The target was a nucleotidyltransferase domain-containing protein from Bacteroidales.

Target sequence: MRRENMVNRIASELRRFAPEADTILYGSEARGEARPDSDIDLLILLPDTFAGLHYVRRRSAISGRLYDLSLDLGVDISPLILPKSVWESRMTPFTVNVRKDGIQL

Starting nanobody, numbered sequentially along the chain: QVQLVESGGGMVQPGGSLRLSCAASGFTSNDDNSHWVRRAPGKGPEWVSTILEINGITYYADSVKGRFTISRDNAKNTLYLQMNSLKPEDTALYYCAKFYFLDENFGDFKEYWGQGTQVTVSS

Predicted complex (target, then binder):
């Protein structure tokens, strides 16, 4: 990570407002290749008890809080918010790379 | 043409049983978890149950645990909700729903709902 202090602040906020979520940093920041203007790419996995209607509502709430945080920190945050089972069901070049290079926060 | 059609609702006395069915057609994704949601008179939607596509694991709202059973027949592309020990508070319009991502990398999230089937539990 090149922006470790920024990532640690984002992780701290996520533990506070979304303690049920598992968060994985991926993309250029996780690989140590981030530029100062790079997005912070987050995979946010919700328990499958949040499937369906609860997922839709919780995704919206988390996205809104992360947008507000992005404005406070002056960084672009790109969240991908999924039910855990949906993430685990797919093997694509994208998901393989995230599993390889991602950092649990 | 994605379509979900519920059936099997009706009137039943407290303590009775019903089995709801939801016929699904037009789905091409194999990671589309299936859900039952109900809407009681004067209330918003309440999640009832979920069955995971990948492994068949089931989840239930606390209010229905031990009384309701979600199941699926993949050969018939049909979702079921077996409702036992019905109570007046189970009275609601029951919907089946599927929420899934059209894009393989999780873009284009879609919500599909049936028209609902009415369940009335009354003396």
């Amino acid at each position: 990570m090149r922006r470790e202090n920024m990532v640690n602040r984002i992780a701290s906020e996520l533990r506070r407002f979304a303690p049920e979520a598992d968060t994985i940093l991926y993309g250029s920041e996780a690989r140590g290749e981030a530029r100062p203007d790079s997005d912070i790419d987050l995979l946010i996995l919700l328990p499958d008890t949040f499937a369906g209607l609860h997922y839709v509502r919780r995704r919206s709430a988390i996205s809104g809080r992360l947008y507000d945080l992005s404005l406070d920190l002056g960084v672009d945050i790109s969240p991908l918010i999924l039910p855990k089972s949906v993430w685990e069901s797919r093997m694509t070049p994208f998901t393989v790379n995230v599993r390889k290079d991602g950092i649990q926060l | 043409q994605v379509q979900l059609v519920e059936s099997g609702g009706g009137m039943v006395q407290p303590g009775g049983s019903l089995r709801l069915s939801c016929a699904a057609s037009g789905f091409t994704s194999n990671d589309d978890n299936s859900h039952w949601v109900r809407r009681a008179p004067g209330k918003g939607p309440e999640w009832v149950s979920t069955i995971l596509e990948i492994n068949g694991i089931t989840y239930y709202a606390d209010s229905v645990k031990g009384r309701f059973t979600i199941s699926r027949d993949n050969a018939k592309n049909t979702l079921y909700l077996q409702m036992n020990s019905l109570k007046p508070e189970d009275t609601a319009l029951y919907y089946c729903a599927k929420f899934y991502f059209l894009d393989e990398n999780f873009g284009d999230f879609k919500e599909y709902w049936g028209q609902g089937t009415q369940v009335t539990v009354s003396s």

All structures and binding effects described here were predicted by computation, and none was measured in an experiment.

## Variant 1

Editing the nanobody's Leu52 to Ile in CDR2 and Tyr100 to Ala in CDR3 made predicted binding stronger. Leu52 had rested against target Asp48 and Ser85, whereas isoleucine, which branches closer to the backbone, kept only Asp48. Position 100 had no steady target contact before or after, and elsewhere binder Asp31 gained contact with target Ser89. These shifts did not explain the gain or show which edit produced it. Both entered the working design.

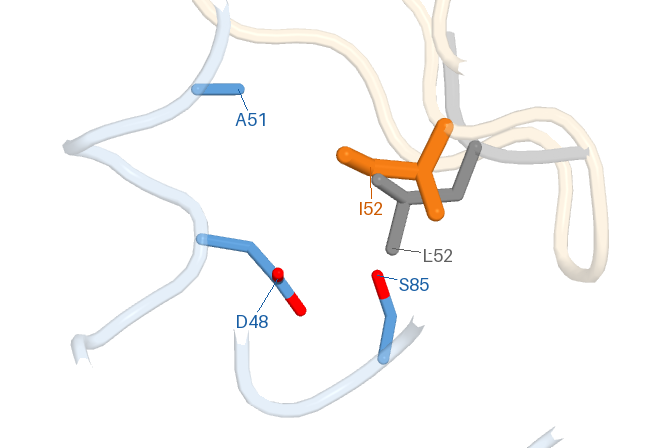
Leu52 to Ile near target Asp48, Ala51 and Ser85, with the old side chain gray, the new one orange and target residues blue. Only one of the repeated predictions is pictured each time, with dashes for its possible hydrogen bonds; only those that persist from model to model count as bonds in the text.

## Variant 2

Asn33 to Ser in CDR1 left predicted affinity about the same. The asparagine had only grazed target Ser85 and Val86, so the shorter serine gave up little by losing them. Binder Tyr59 gained target Ala51, while binder Asp31 and Ile52 lost target Ser89 and Asp48, respectively. The edit was not kept.

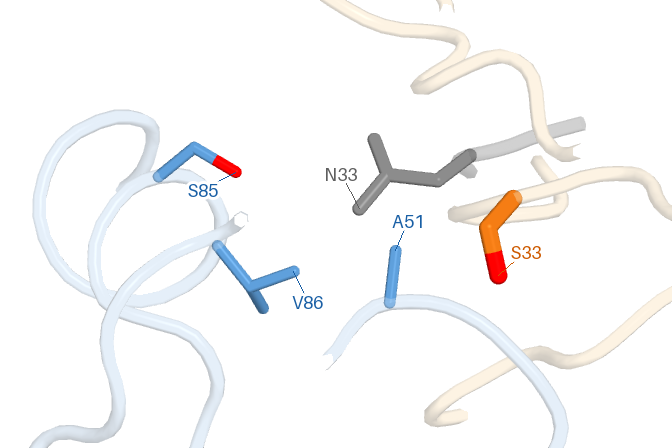
Asn33 to Ser beside target Ala51, Ser85 and Val86.

## Variant 3

Predicted affinity fell sharply with His35 to Thr in CDR1 and Asn105 to Gly in CDR3. His35 had lain against target loop residues Ala51 and Gly52, while Asn105 had hydrogen-bonded to target Thr92 and touched Phe94. Shrinking both may have loosened separate parts of the interface, but the variant could not be placed reliably on the target. Both edits were dropped.

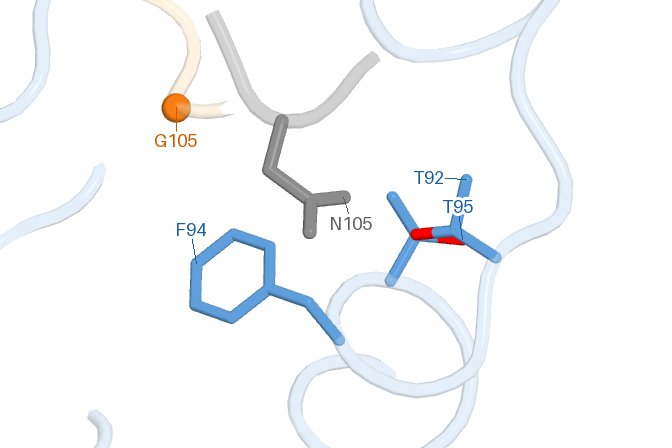
Asn105 to Gly near target Thr92, Phe94 and Thr95.

## Variant 4

Phe101 to Val in CDR3 gave much weaker predicted binding, with no dependable model of the complex. The phenylalanine had nestled among target Tyr55, Leu82, Pro83 and Val86, its backbone hydrogen-bonded to target Arg90. Valine is also hydrophobic, but was probably too short to span this patch. Phe101 stayed.

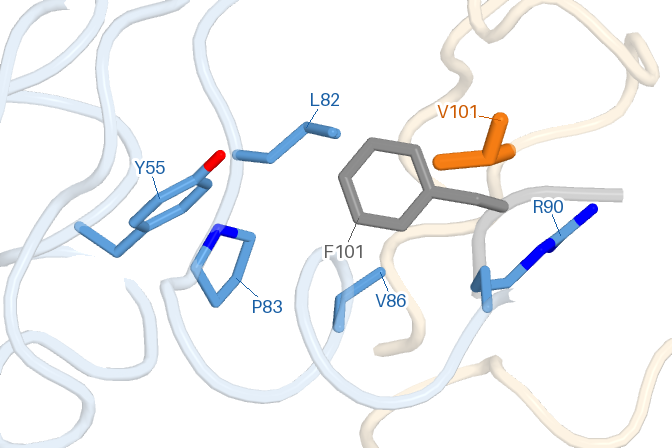
Phe101 to Val among target Tyr55, Leu82, Pro83, Val86 and Arg90.

## Variant 5

With Asp31 to Thr in CDR1 and Phe106 to Trp in CDR3, predicted affinity fell steeply. Asp31 had formed a hydrogen bond to target Ser89 and a salt bridge to Arg90. Phe106 had occupied a largely hydrophobic site formed by target Leu80, Leu82, Val86, Trp87, Arg90, Phe94 and Thr95. Either the lost charge or the bulkier ring could have hurt, and the binding geometry was too uncertain to say which. Neither edit was kept.

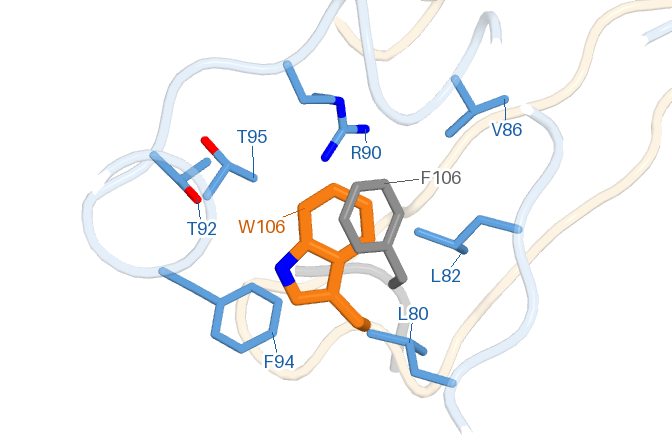
Phe106 to Trp with target residues including Leu80, Leu82, Val86 and Phe94.

## Variant 6

Phe99 to Leu and Phe106 to Leu, both in CDR3, made predicted binding far weaker. Phe99 had covered target Gly52 and Leu53, and Phe106 the site around target Leu82 and Phe94. Leucine preserves hydrophobicity but lacks a ring's broad, flat face. No reliable complex emerged to show at which position that might have mattered, and the pair was set aside.

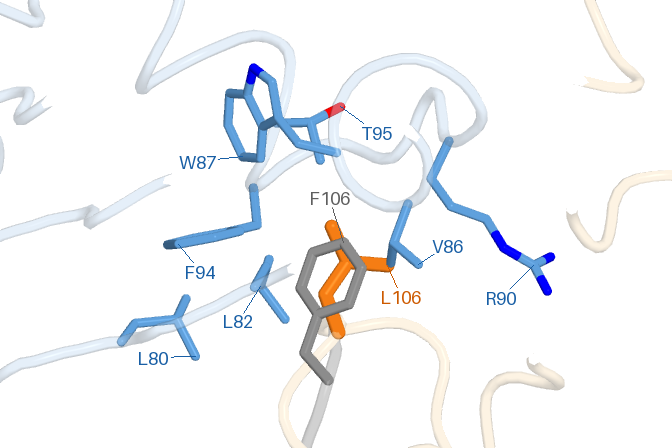
Phe106 to Leu with target residues including Leu82, Trp87, Arg90 and Phe94.

## Variant 7

Predicted affinity rose with Asp103 to Gly in CDR3. Asp103 had hydrogen-bonded to target Arg90 through the backbone, whereas glycine only brushed it. Binder Asp32 gained a salt bridge to that arginine, and framework Trp47 gained target Ala51 and Gly52. In exchange, binder Glu104 and Asn105 lost hydrogen bonds to target Arg90 and Thr92, respectively, and binder Phe109 left target Val56. Glycine's flexibility may have let the nanobody settle more favorably. The edit joined the working design.

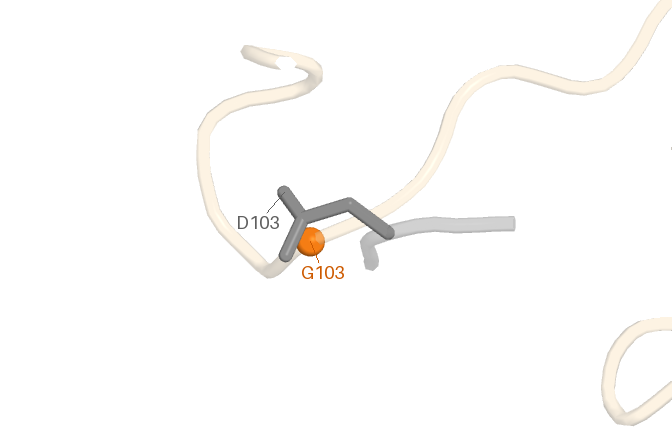
Asp103 to Gly, with no target residue close enough to be drawn.

## Variant 8

Combining Ser29 to Ile in CDR1 with Phe101 to Val left predicted binding much weaker and the complex poorly defined. Ser29 had only skimmed target Arg90, while Phe101 had spanned the patch around target Tyr55 and Leu82. Since valine had been damaging alone in variant 4, it was the likelier cause. Both edits were discarded.

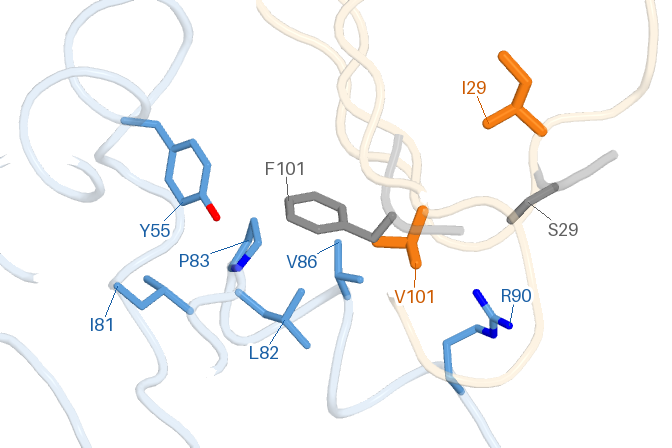
Phe101 to Val and Ser29 to Ile, with target residues including Tyr55, Leu82, Val86 and Arg90.

## Variant 9

After Ser29 to Glu, predicted affinity was essentially unchanged. The longer, negatively charged side chain turned a glancing contact with target Arg90 into close packing and a salt bridge. That may have added little because binder Asp32 already paired with the arginine, or because pairing charges means giving up favorable contact with water. The working design kept Ser29.

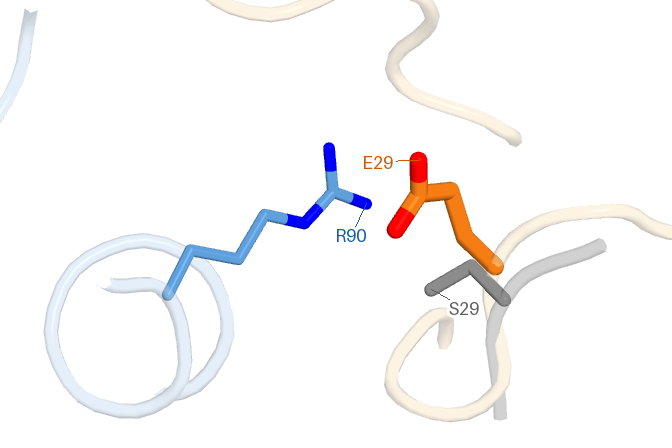
Ser29 to Glu beside target Arg90.

## Variant 10

Phe99 to Leu with Glu111 to Tyr, both in CDR3, caused a large fall in predicted affinity. In the working design Phe99 lay against target Gly52 and Val56, and Glu111 scarcely reached Val56. The variant had no trustworthy binding geometry and was dropped. Sharing Leu99 with variant 6 suggested that this ring mattered, although the edit was never tested alone.

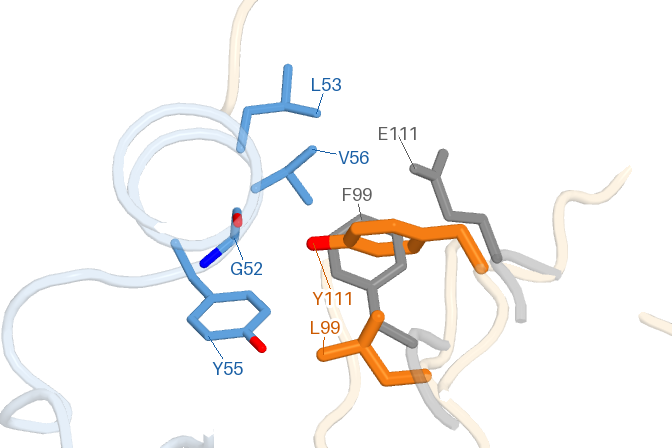
Phe99 to Leu and Glu111 to Tyr, overlaid on the working design's pose near target Gly52, Leu53, Tyr55 and Val56.

## Variant 11

Predicted binding was far weaker after Phe106 to Pro. The ring had contacted target Leu82, Val86, Trp87, Arg90, Phe94 and Thr95, but the variant found no convincing position on the target. Proline has little reach and restricts the backbone, so it may have both vacated the site and distorted CDR3. It was not adopted.

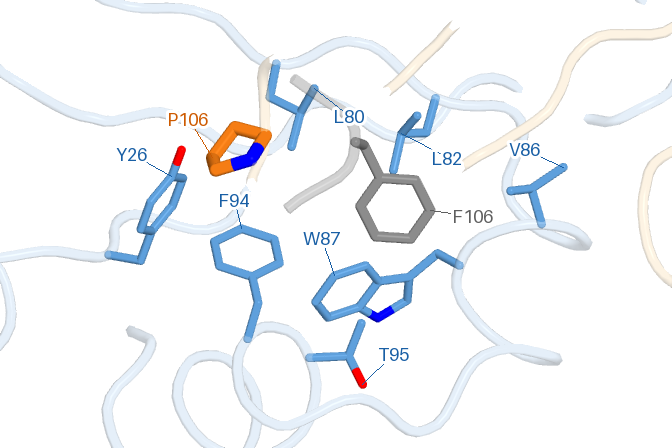
Phe106 to Pro with target residues including Leu82, Val86, Trp87 and Phe94.

## Variant 12

Asn33 to Leu and Phe101 to Trp together made predicted affinity fall sharply. Leucine could not reproduce the side-chain hydrogen bond that Asn33 now made to target Ser85, and tryptophan may have crowded the patch around target Tyr55 and Leu82. The modelled complex was too uncertain to separate these possibilities, and the working design stood.

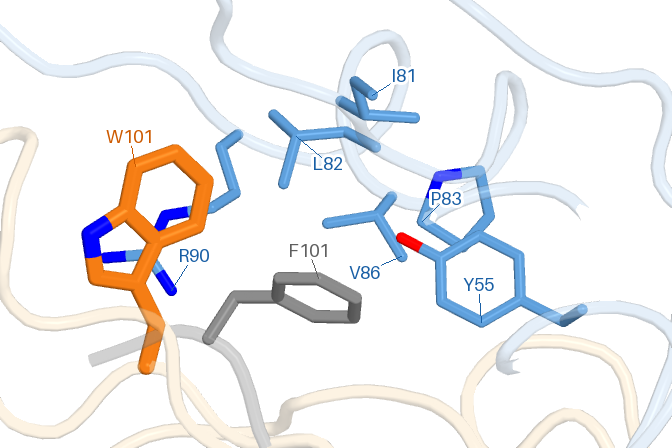
Phe101 to Trp with target residues including Tyr55, Leu82, Pro83 and Val86.

## Variant 13

The CDR3 edit Phe109 to Ser produced much weaker predicted binding. Phe109 had leaned on Tyr55 and Arg59 along a target helix. Small, polar serine presumably could not replace a ring's packing against these large side chains, though no reliable structure was obtained to confirm it. Phe109 was retained.

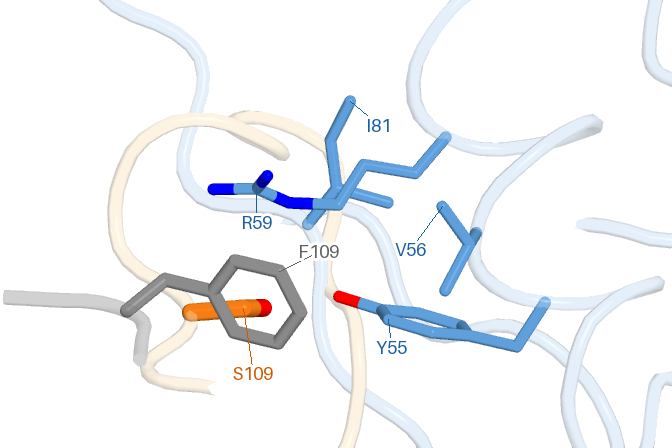
Phe109 to Ser, overlaid on the working design's pose near target Tyr55, Val56, Arg59 and Ile81.

## Variant 14

Asn33 to Ser was tried again, now alongside Gly103, and predicted affinity rose. Serine gave up the hydrogen bond to target Ser85 and made no lasting contact of its own. Binder Asp32 gained target Val86 and binder Phe109 regained target Val56, while binder Asp31 lost its hold on target Ser89 and its packing against Arg90.

The smaller residue may have made room for its neighbor. The same edit had been neutral in variant 2, so its value appeared to depend on Gly103. Ser33 was carried forward.

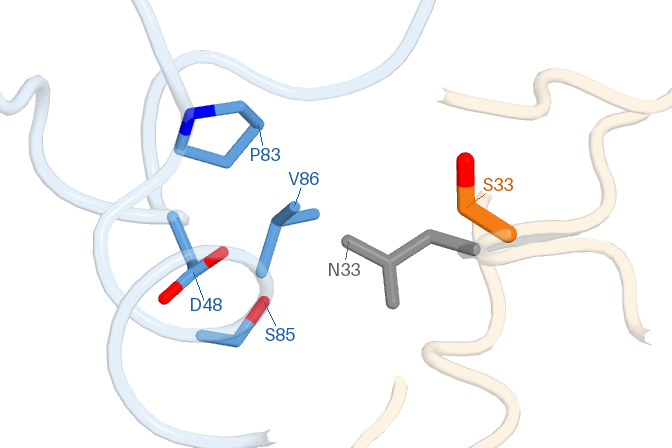
Asn33 to Ser near target Asp48, Pro83, Ser85 and Val86.

## Variant 15

Predicted affinity fell steeply with Asp32 to Ala in CDR1. Aspartate had touched target Val86 and formed a salt bridge with Arg90, and alanine did neither. A new backbone hydrogen bond between binder Gly103 and target Arg90 evidently did not compensate. Made alone, this edit was good evidence that the charge or reach of Asp32 mattered, and the aspartate stayed.

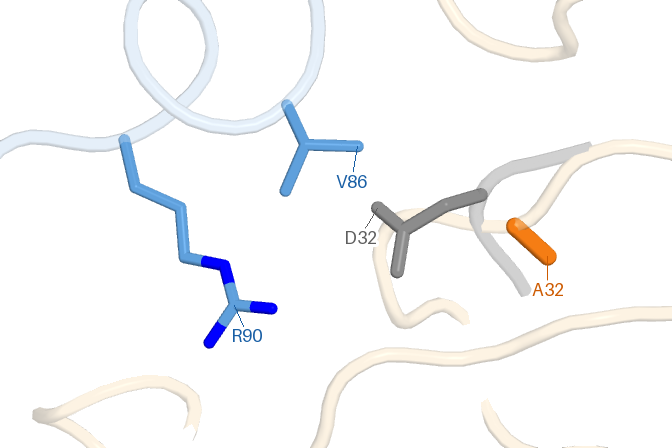
Asp32 to Ala beside target Val86 and Arg90.

## Variant 16

His35 to Ile made predicted binding far weaker. Histidine had sat against target Gly52, whereas isoleucine met target Leu53. In the binder's framework, Pro45 lost both its contact with that leucine and its backbone hydrogen bond to target Arg57, and Trp47 lost target Ala51. The branched side chain may have unseated the framework, which would also fit the result with threonine in variant 3. His35 was kept.

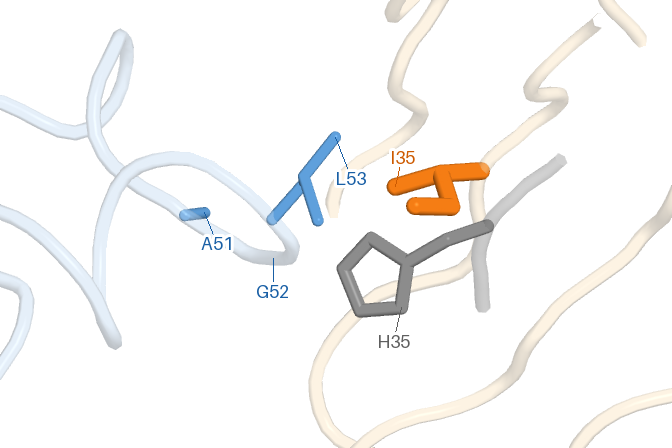
His35 to Ile near target Ala51, Gly52 and Leu53.

## Variant 17

With Asn105 to Asp and Phe106 to Leu, predicted binding was stronger. Asp105 touched target Phe94 as asparagine had. Leu106 kept target Leu82 and Arg90 but gave up Val86, Trp87, Phe94 and Thr95, and binder Glu104 lost its packing against target Thr92. The contacts did not explain the gain, and neither edit could be credited alone. Leucine was tolerated here, however, which pointed further toward position 99 as the trouble in variant 6. Both edits entered the working design.

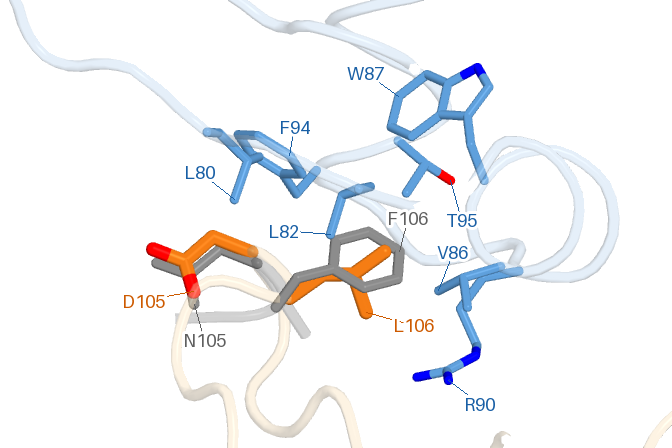
Phe106 to Leu and Asn105 to Asp, with target residues including Leu82, Arg90 and Phe94.

## Variant 18

Glu104 to Asp in CDR3, paired with the reversal Asp105 to Asn, brought a large fall in predicted affinity. Glu104 had lain against target Pro93 and Phe94 at the start of a helix, hydrogen-bonding to the Phe94 backbone and, through its own backbone, to target Thr92. Asp105 had also touched Phe94. A shorter acid at 104 may have fallen short of the helix, but the complex was unreliable and the reversal may have contributed. Neither edit was kept.

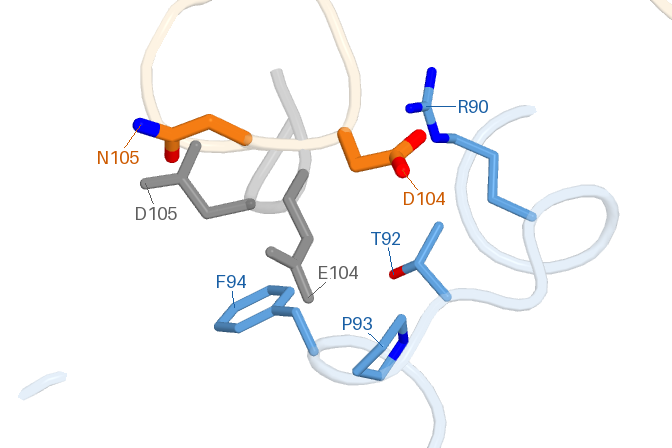
Glu104 to Asp and Asp105 to Asn near target Arg90, Thr92, Pro93 and Phe94.

## What the predictions favored

Variant 17 was the best design overall, with far stronger predicted binding than the starting nanobody. It carried Asn33 to Ser, Leu52 to Ile, Tyr100 to Ala, Asp103 to Gly, Asn105 to Asp and Phe106 to Leu.

Final sequence: QVQLVESGGGMVQPGGSLRLSCAASGFTSNDDSSHWVRRAPGKGPEWVSTIIEINGITYYADSVKGRFTISRDNAKNTLYLQMNSLKPEDTALYYCAKFAFLGEDLGDFKEYWGQGTQVTVSS

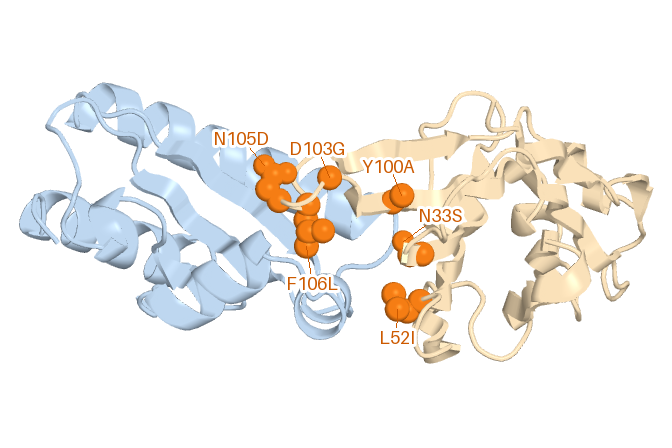
The final complex, with the target pale blue, the binder pale orange and side chains that differ from the start as orange spheres.

The predictions favored phenylalanines at binder positions 99, 101 and 109, covering the target surface around Gly52, Tyr55 and Val56 and the adjoining Leu82, Pro83 and Val86. Single edits supported this at 101 and 109, while the evidence at 99 came from paired edits. Binder His35, together with the unedited framework residues Val37, Pro45, Trp47 and Trp113, held the target stretch from Ala51 to His54.

Around that core, the favored binder had an acidic Asp32 to pair with target Arg90, and probably needed the length of Glu104 to reach the backbone of target Phe94. Small residues at binder positions 33 and 103 worked well together. Position 106 suited a hydrophobic side chain, either phenylalanine or, alongside Asp105, leucine.

The edits to avoid, by these predictions, were valine at 101, serine at 109, proline at 106, isoleucine at 35 and removal of the acid at 32. Tryptophan at 101 or 106, leucine at 99 and aspartate at 104 also looked unfavorable, though each was seen only beside another edit.